The target is a DUF3305 domain-containing protein from Rhodospirillales.

Target sequence: MEALTEGAGAARLRVGVVLERTVSAGPWAATEWRVTDLIIGGGPEAAPQTLAAGPGWERLYAGNLEIQLFRDAIAGYLHNLGSAQPVVYVILRPDEEGDGMHPFHLTVCPVDAQDYLVGGAEVVETVAMPAAIRAWLQAFIDRHPRPEPFRKRRQTAKTATTDEAANGGGPQACGVAREGRR

Starting binder sequence: NSMSPEERLIFRLYVKELEWLIKREKRLKKIFGEEGFKSAVEEQKRVFEFGMRELQRRRRARQ

This is the structural model for those sequences.
Amino acid sequence: MEALTEGAGAARLRVGVVLERTVSAGPWAATEWRVTDLIIGGGPEAAPQTLAAGPGWERLYAGNLEIQLFRDAIAGYLHNLGSAQPVVYVILRPDEEGDGMHPFHLTVCPVDAQDYLVGGAEVVETVAMPAAIRAWLQAFIDRHPRPEPFRKRRQTAKTATTDEAANGGGPQACGVAREGRR
Amino acid sequence: NSMSPEERLIFRLYVKELEWLIKREKRLKKIFGEEGFKSAVEEQKRVFEFGMRELQRRRRARQ
Repeated sequence: MEALTEGAGAARLRVGVVLERTVSAGPWAATEWRVTDLIIGGGPEAAPQTLAAGPGWERLYAGNLEIQLFRDAIAGYLHNLGSAQPVVYVILRPDEEGDGMHPFHLTVCPVDAQDYLVGGAEVVETVAMPAAIRAWLQAFIDRHPRPEPFRKRRQTAKTATTDEAANGGGPQACGVAREGRR
Repeated sequence: NSMSPEERLIFRLYVKELEWLIKREKRLKKIFGEEGFKSAVEEQKRVFEFGMRELQRRRRARQ
């Protein structure tokens, strides 16, 4: 069972998401959502449950998601880790019924997160990257050294397209697979 | 061996985050149960230890 947090090859990590909603006072009351915490390994698979509440606010355990790492996104991971404040991106989506939000996607790649901003339907939140995730992410990077730029010598544009598909088609890499070949 | 500056930073963050988790023990146990809370603490430790071991291995390989 312990493999749940490391997955095959330590490229997947199960994470519980804690949300907080607040309601502003007044005739124009609005609900705001933010991510306050991540729980490594997650918790029970259940409907969202209240952790704490007070006047005009509620903190919820909102369930679990999995961060998946891809070798072709390592440039983005390095960009995130090199920033002043490394973050985890948490994409929130409106519930189908009611006025709530739920976490839909987790990523440590800024480019992957940016794709959700273009859509406009989801909200992209950030939370400070927990130490365990930071160490885990760096360990992944260290196991997969940056490849040499092989494309200039090996003309394989058609083959390269196939390789991109074979790499799982995850979030578009932060420049490796997308940097084109021409 | 002593830790690198990077390893020390990550370790300090880990200690603070583990303390934060323990401070919420009562509330997390209400939702996760006793075993679920223990599992969350153990998983945070396990993932952190895995990552730190790999960072130290990389540093030694450069020496």

All structures and binding outcomes described here are computed predictions, not measurements.

In the first trial the binder undergoes F50Y, and its complex with the target is predicted to form more readily. Phe50, on the binder's second helix, lies against the target's Ala10 and Trp136. Tyrosine keeps the contact with Trp136, trades Ala10 for Ala139 and forms a hydrogen bond to the target's Arg143. The site appears to suit a ring that covers nonpolar surface while offering a hydroxyl to a polar neighbor. The F50Y variant becomes the working design.

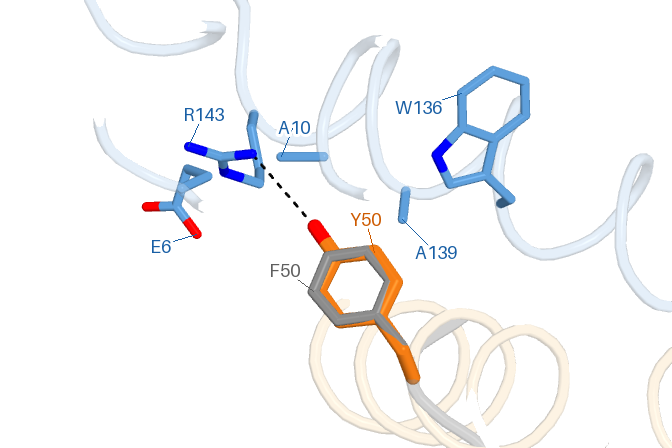
F50Y beside the target's Trp136, Ala139 and Arg143, with the old side chain in gray, the new one in orange and target residues in blue. Here and below, any dashes link polar atoms that lie close in one sampled model; the discussion ignores those that don't recur across predictions.

The paired substitution L9E/R27E seems to help binding in the prediction. Binder position 9 has no steady contact with the target as either leucine or glutamate. Arg27, on the first helix, rests against the target's Leu51 and Ala52 and hydrogen-bonds to the backbone of Leu51. Glu27 gives up that bond but keeps the packing and forms a salt bridge with the target's Arg59. Nearby, the binder's Arg24 pairs with the target's Asp37, while its Glu43 loses touch with the target's Ile40.

Replacing a positive charge with a negative one beside an arginine is a plausible source of the gain, although the trial cannot separate the two substitutions. Both join Tyr50 in the working design.

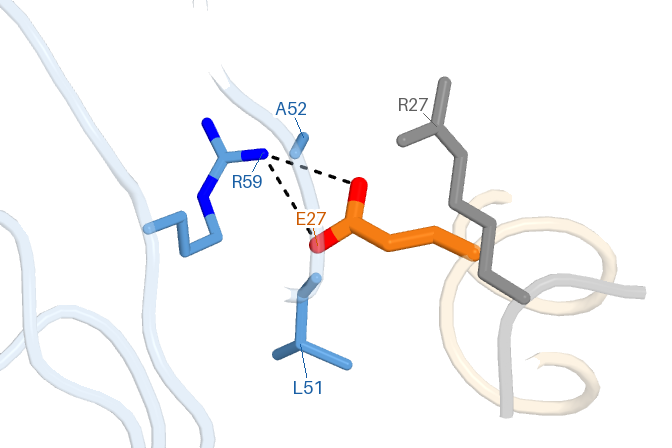
R27E with the target's Leu51, Ala52 and Arg59.

The G51L substitution compromises predicted affinity for the target. Gly51, on the second helix, only grazes the target's Ala135, Trp136 and Ala139. Leucine presses against Ala132, Ala135 and Trp136, but the binder shifts its pose. Its Leu13, Glu17 and Trp20 find new contacts, while Ile10 leaves the target's Ala131 and Glu17 loses both its packing on Pro130 and its hydrogen bond to the Ala131 backbone. Glycine probably lets the two surfaces approach closely, leaving too little room for a substantial side chain. The working design keeps Gly51.

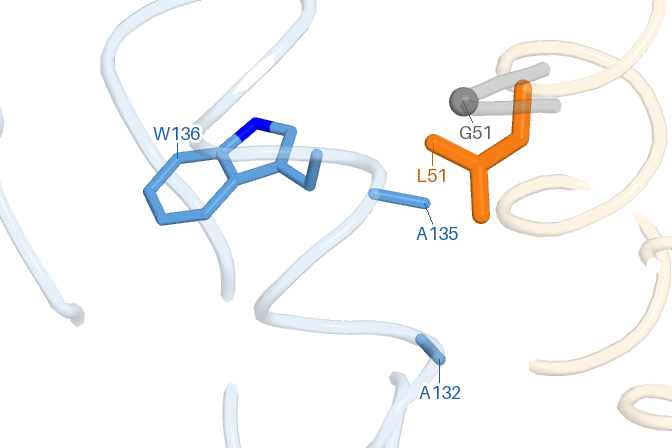
G51L with the target's Ala132, Ala135 and Trp136.

For E17Q/G51L, the prediction is much worse binding than in the working design. Glu17, on the first helix, normally sits against the target's Pro130 and Ala131 and accepts a hydrogen bond from the Ala131 backbone. In a shifted pose, Gln17 lies instead on the target's Ile39 and Ile40 and bonds to the backbone of Ile40. The binder's Leu51 meets the target's Ala132 and Trp136.

The disturbance reaches the binder's Glu27, which loses its salt bridge to Arg59, and its Gln44, which leaves Ile40. The loss exceeds that of G51L alone, suggesting that the glutamine adds a cost of its own. Neither substitution is kept.

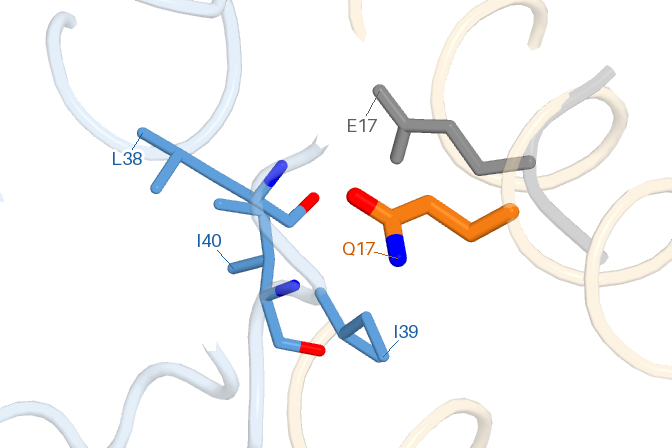
E17Q near the target's Leu38, Ile39 and Ile40, with the old binder laid onto the new pose.

Computed against the working design, L13F/G51L comes out negative for binding. The binder's Leu13, on the first helix, makes only glancing contact with the target's Ala131 and Arg134, whereas phenylalanine covers Pro130, Ala131 and Ala132. Leucine at binder position 51 again meets Ala132, Ala135 and Trp136, and again the pose moves. The binder's Glu17 loses its hold on Pro130 and Ala131, hydrogen bond included. The extra aromatic surface does not appear to make up for the displacement that accompanies G51L, and the pair is set aside.

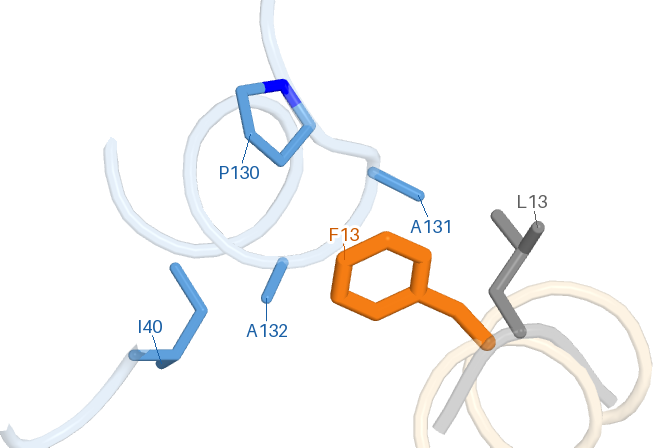
L13F near the target's Pro130, Ala131 and Ala132, with the old binder laid onto the new pose.

If the binder undergoes L55F, its complex is expected to form about as readily as before. Leu55, on the second helix, rests on the target's Ala135 and Gln138, and phenylalanine rests on the same residues. This stretch of target helix apparently accepts either hydrophobic shape, with the larger ring finding nothing more to hold. Leu55 stays.

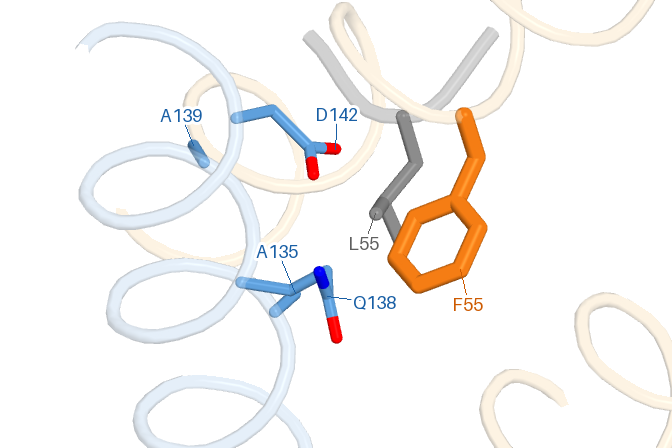
L55F with the target's Ala135, Gln138, Ala139 and Asp142.

The combination E17D/G51I seems to hurt modelled binding badly. Aspartate keeps the charge of Glu17 on a shorter side chain, and isoleucine puts branched bulk beside the backbone at binder position 51. Ile51 contacts the target's Ala132 and Trp136, and the pose shifts. Asp17 ends up away from Pro130 and Ala131, lying on the target's Ile39 and bonding to the backbone of Ile40.

The binder's Glu27 also leaves the target's Leu51, and its Val47 leaves the target's Leu13. The rearrangement resembles that of E17Q/G51L, though the cost cannot be divided between shorter reach at one position and crowding at the other. The working design is unchanged.

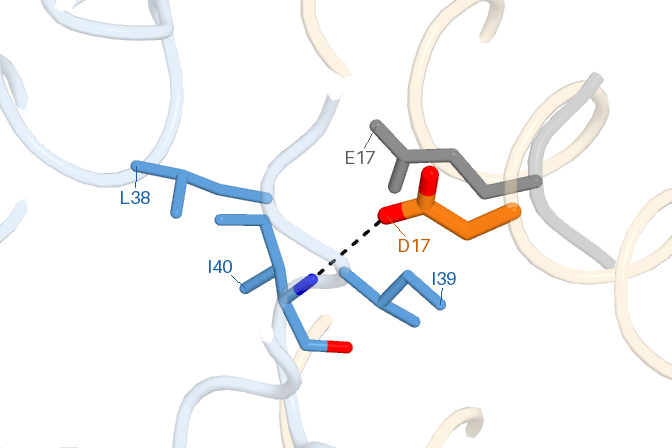
E17D near the target's Leu38, Ile39 and Ile40, with the old binder laid onto the new pose.

On its own, E17Q lowers predicted affinity. Glutamine keeps the contact with the target's Pro130 and the hydrogen bond to the Ala131 backbone, but no longer packs against Ala131. Elsewhere, the binder's Arg24 loses its salt bridge to Asp37 and its Phe48 comes away from Ala131, while its Trp20 gains a contact with Ile39. A carboxylate generally accepts hydrogen bonds more strongly than an amide, which may help glutamate seat the binder at the start of this target helix. Glu17 is retained.

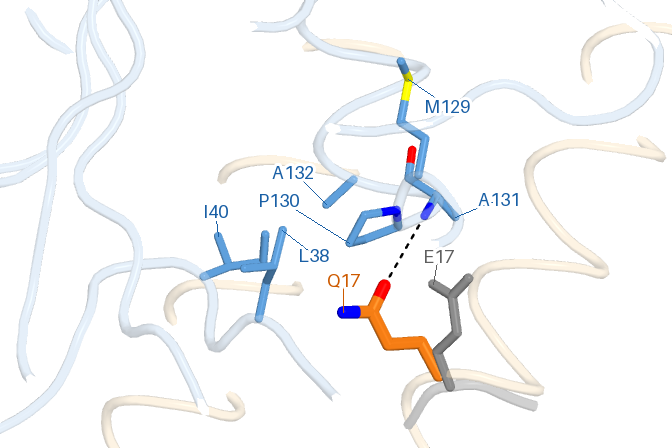
E17Q with the target's Met129, Pro130, Ala131 and Ala132, along with Leu38 and Ile40.

The forecast for R46F is essentially no change in binding. Arg46, on the second helix, brushes the target's Glu2, Ala3 and Leu4. Phenylalanine settles on Leu4 and Thr5, and the binder's Val47 gains a contact with Trp136 as its Trp20 loses one with Asp37. The target's N-terminal loop may be too mobile for added packing there to count for much. Arg46 remains.

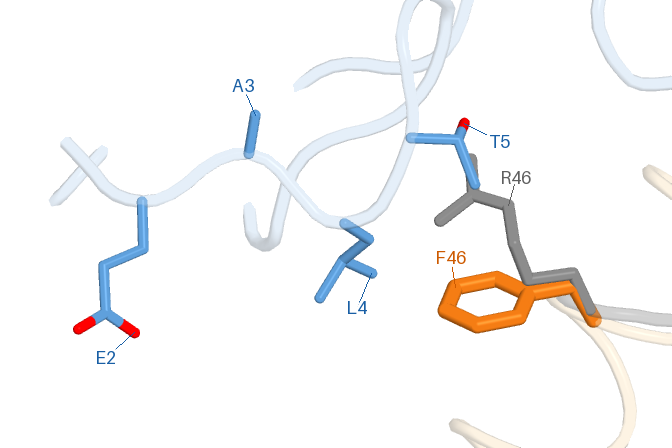
R46F with the target's Glu2, Ala3, Leu4 and Thr5.

Compared with the working design, E43M/R58N is computed to be about flat for binding. Both positions lie on the second helix. Methionine touches the target's Gly41 as Glu43 does, and asparagine touches the target's Asp142 as Arg58 does. With partners preserved and both charges removed, the result suggests that neither charge is critical, unless the two effects cancel. The pair is not adopted.

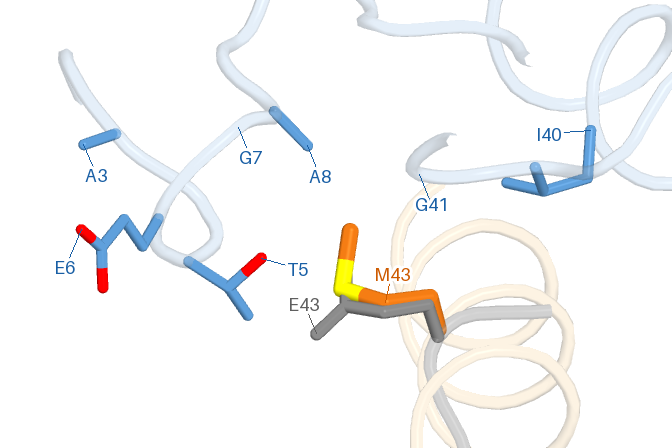
E43M with the target's Ile40 and Gly41 and N-terminal residues including Thr5 and Glu6.

With L13V, the complex is predicted to form about as readily as that of the working design. The binder's Leu13 only skims the target's Ala131 and Arg134, and the smaller valine packs on Ala131. The binder's Phe32 and Val47 also pick up contacts, with the target's Gly42 and Trp136 respectively. Position 13 appears to lie at the margin of the interface, where small differences in packing matter little. Leucine stays.

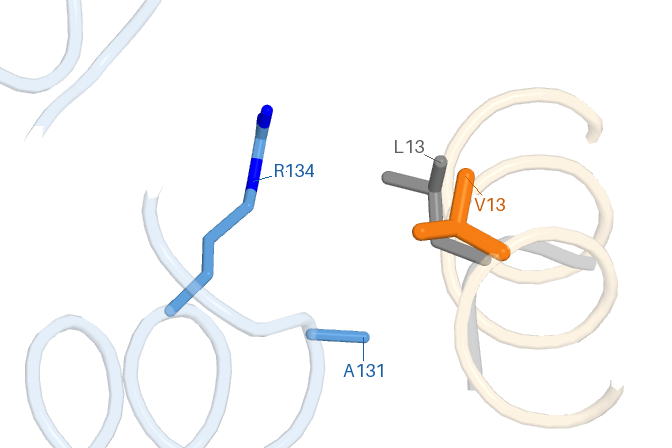
L13V with the target's Ala131 and Arg134.

The F32L substitution seems close to neutral for predicted binding. Phe32, near the end of the first helix, lies among the target's Ile39, Gly43, Pro44 and Tyr61. Leucine reaches this patch only lightly, but the binder's Leu28 now meets Ile39 and its Glu43 meets Ile40, while its Trp20 leaves Asp37. Neighboring side chains may make up for the missing ring, which is less essential than its contacts would suggest. The working design keeps Phe32.

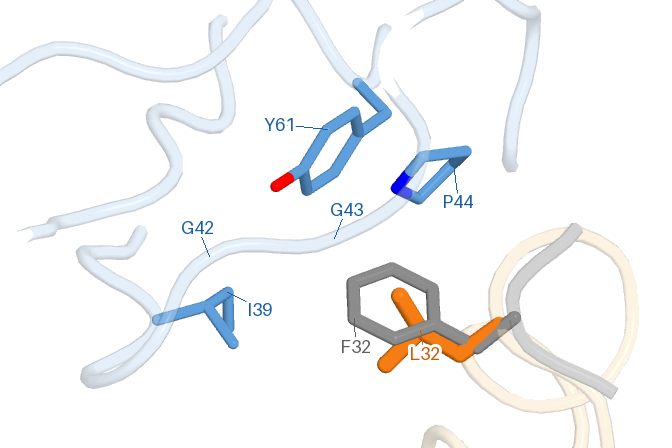
F32L with the target's Ile39, Gly42, Gly43, Pro44 and Tyr61.

The R24G/R58W pair largely spares predicted affinity. Arg24, on the first helix, forms a salt bridge with the target's Asp37 but also lies against the like-charged Arg59, so glycine removes an attraction and a repulsion together. Trp58 keeps the contact of Arg58 with the target's Asp142 and extends to Arg143. The binder's Arg59 now pairs with Asp142, while its Glu54 leaves Ala139. Gains and losses may balance, and neither substitution is carried forward.

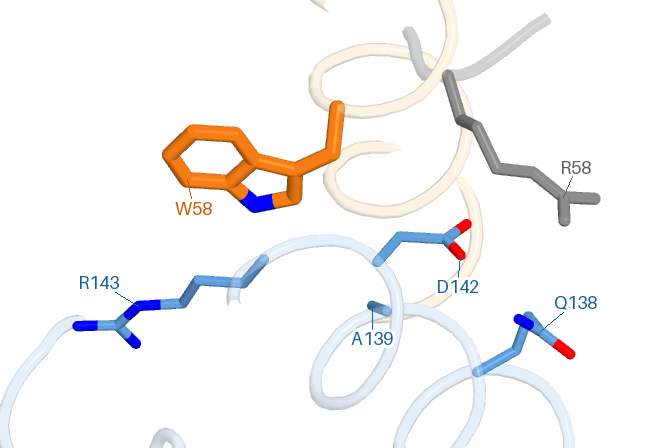
R58W with the target's Gln138, Ala139, Asp142 and Arg143.

For E27T/I31N, the likely result is far worse binding, and the prediction yields no reliable arrangement of the complex. In the working design, Glu27 packs on the target's Leu51 and Ala52 and pairs with Arg59, while Ile31, one turn further along the helix, lies on Gln49 and Leu51. Short polar side chains at both positions would remove the salt bridge and much of the cover over the target's Leu51. That may undo the grip on this strand, but with no pose to inspect, neither substitution can be singled out. Both are discarded.

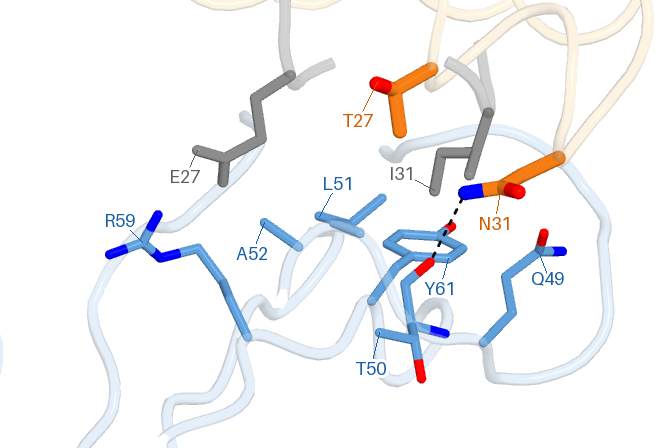
E27T/I31N with the target's Gln49, Leu51, Ala52, Arg59 and Tyr61.

Set against the working design, G51M is computed to be strongly negative for binding. No dependable pose emerges, so the methionine's contacts are unknown. Gly51 faces the target's Ala135, Trp136 and Ala139, and the outcome fits the crowding inferred for leucine and isoleucine: even a flexible, unbranched side chain of this size seems to find no room. Glycine stays.

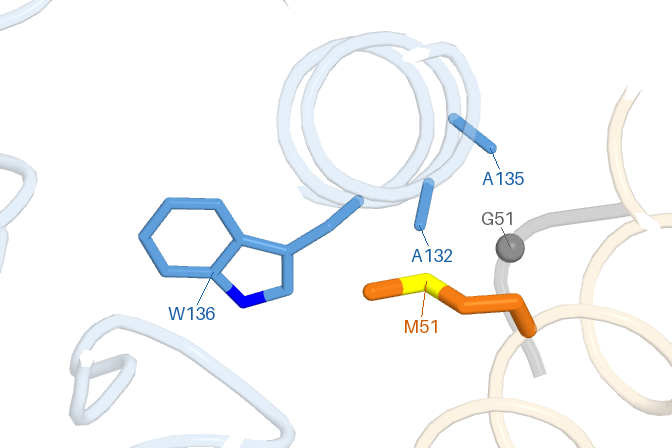
G51M with the target's Ala132, Ala135 and Trp136.

If the binder undergoes F48M, its complex is expected to form about as readily. Phe48, on the second helix, covers the target's Ala131 and Ala132, and methionine does the same. These small methyl side chains seem to need a nonpolar partner without requiring an aromatic one. Phe48 is kept.

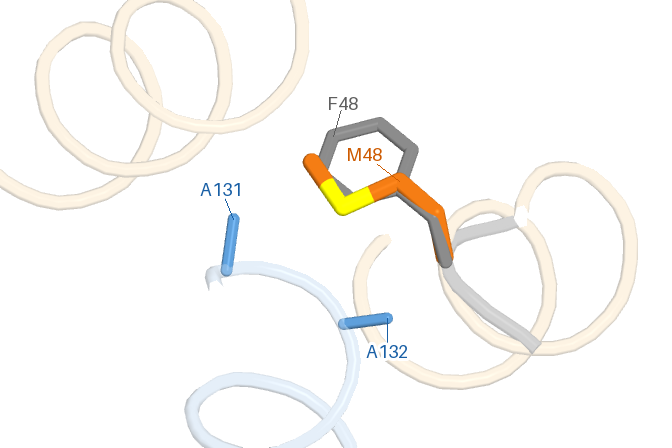
F48M with the target's Ala131 and Ala132.

In the prediction, E27F seems to hurt binding. Phenylalanine still touches the target's Leu51 but loses the contact with Ala52 and the salt bridge to Arg59. New contacts from the binder's Phe32, Glu43 and Val47 do not compensate. The loss may reflect the missing charge, a poor fit for a bulky ring beside the strand, or both. Glu27 remains.

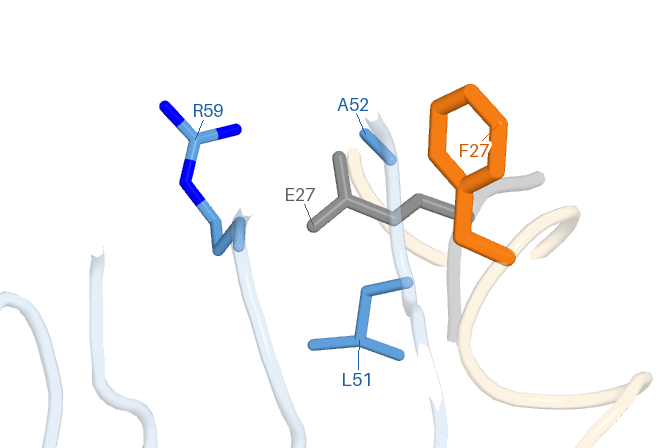
E27F with the target's Leu51, Ala52 and Arg59.

The E27S/R58L pair leaves predicted affinity about where it was. Ser27 has no salt bridge to the target's Arg59 and only slight contact with Leu51. Leu58 spreads over the target's Ala139, Asp142 and Arg143, where Arg58 meets Asp142 alone, and the binder's Glu54 leaves Ala139. Either the leucine offsets a loss at position 27, or a small residue there costs little. In both cases the salt bridge is not indispensable. The pair is not adopted.

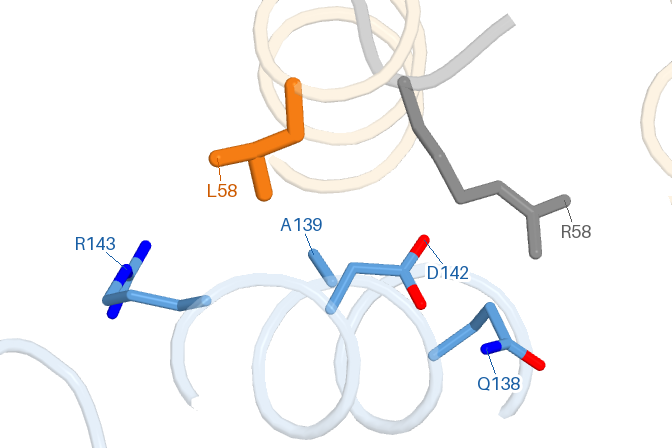
R58L with the target's Gln138, Ala139, Asp142 and Arg143.

The best design overall is the working design established in the second trial, which carries L9E/R27E/F50Y. It is predicted to bind far better than the starting binder, and its interface is modelled with confidence.

Final binder sequence: NSMSPEEREIFRLYVKELEWLIKREKELKKIFGEEGFKSAVEEQKRVFEYGMRELQRRRRARQ

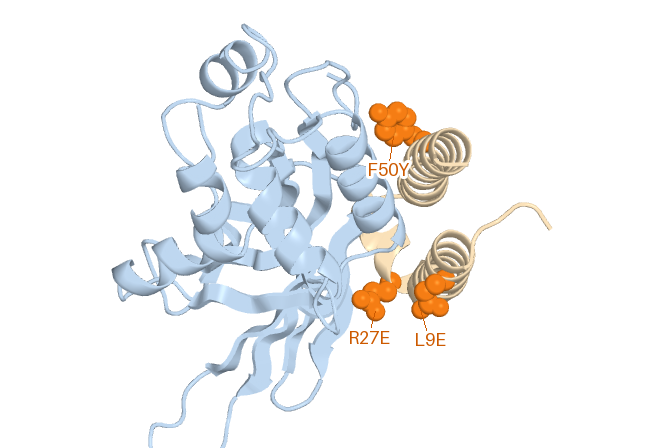
The whole final complex, with the target in pale blue, the binder in pale orange and the side chains that differ from the start as orange spheres.

Against this target, the predictions favor a binder that fits closely along the helix running from Ala131 to Arg143. At binder position 17 they prefer glutamate, which bonds to the target's Ala131 backbone. At position 50 they prefer tyrosine, with its ring on the target's Trp136 and its hydroxyl at Arg143. At position 51 they prefer glycine, since every design with leucine, isoleucine or methionine there shifts or loses its pose. Nonpolar side chains at binder positions 10, 47, 48 and 55 complete this surface, with some freedom of shape at 48 and 55.

On the target's strands, the predictions favor glutamate at binder position 27, facing Arg59, together with a hydrophobic residue such as Ile31 over the target's Leu51. Serine at 27 is tolerated in the company of Leu58, but phenylalanine fares worse, as does the design with arginine there and leucine at 9. Binder positions 13, 24, 32, 43, 46 and 58 accept the replacements tried, some only tested in pairs, without clear predicted gain. The changes to avoid are adding bulk at position 51, replacing Glu17, and putting short polar residues at 27 and 31 together.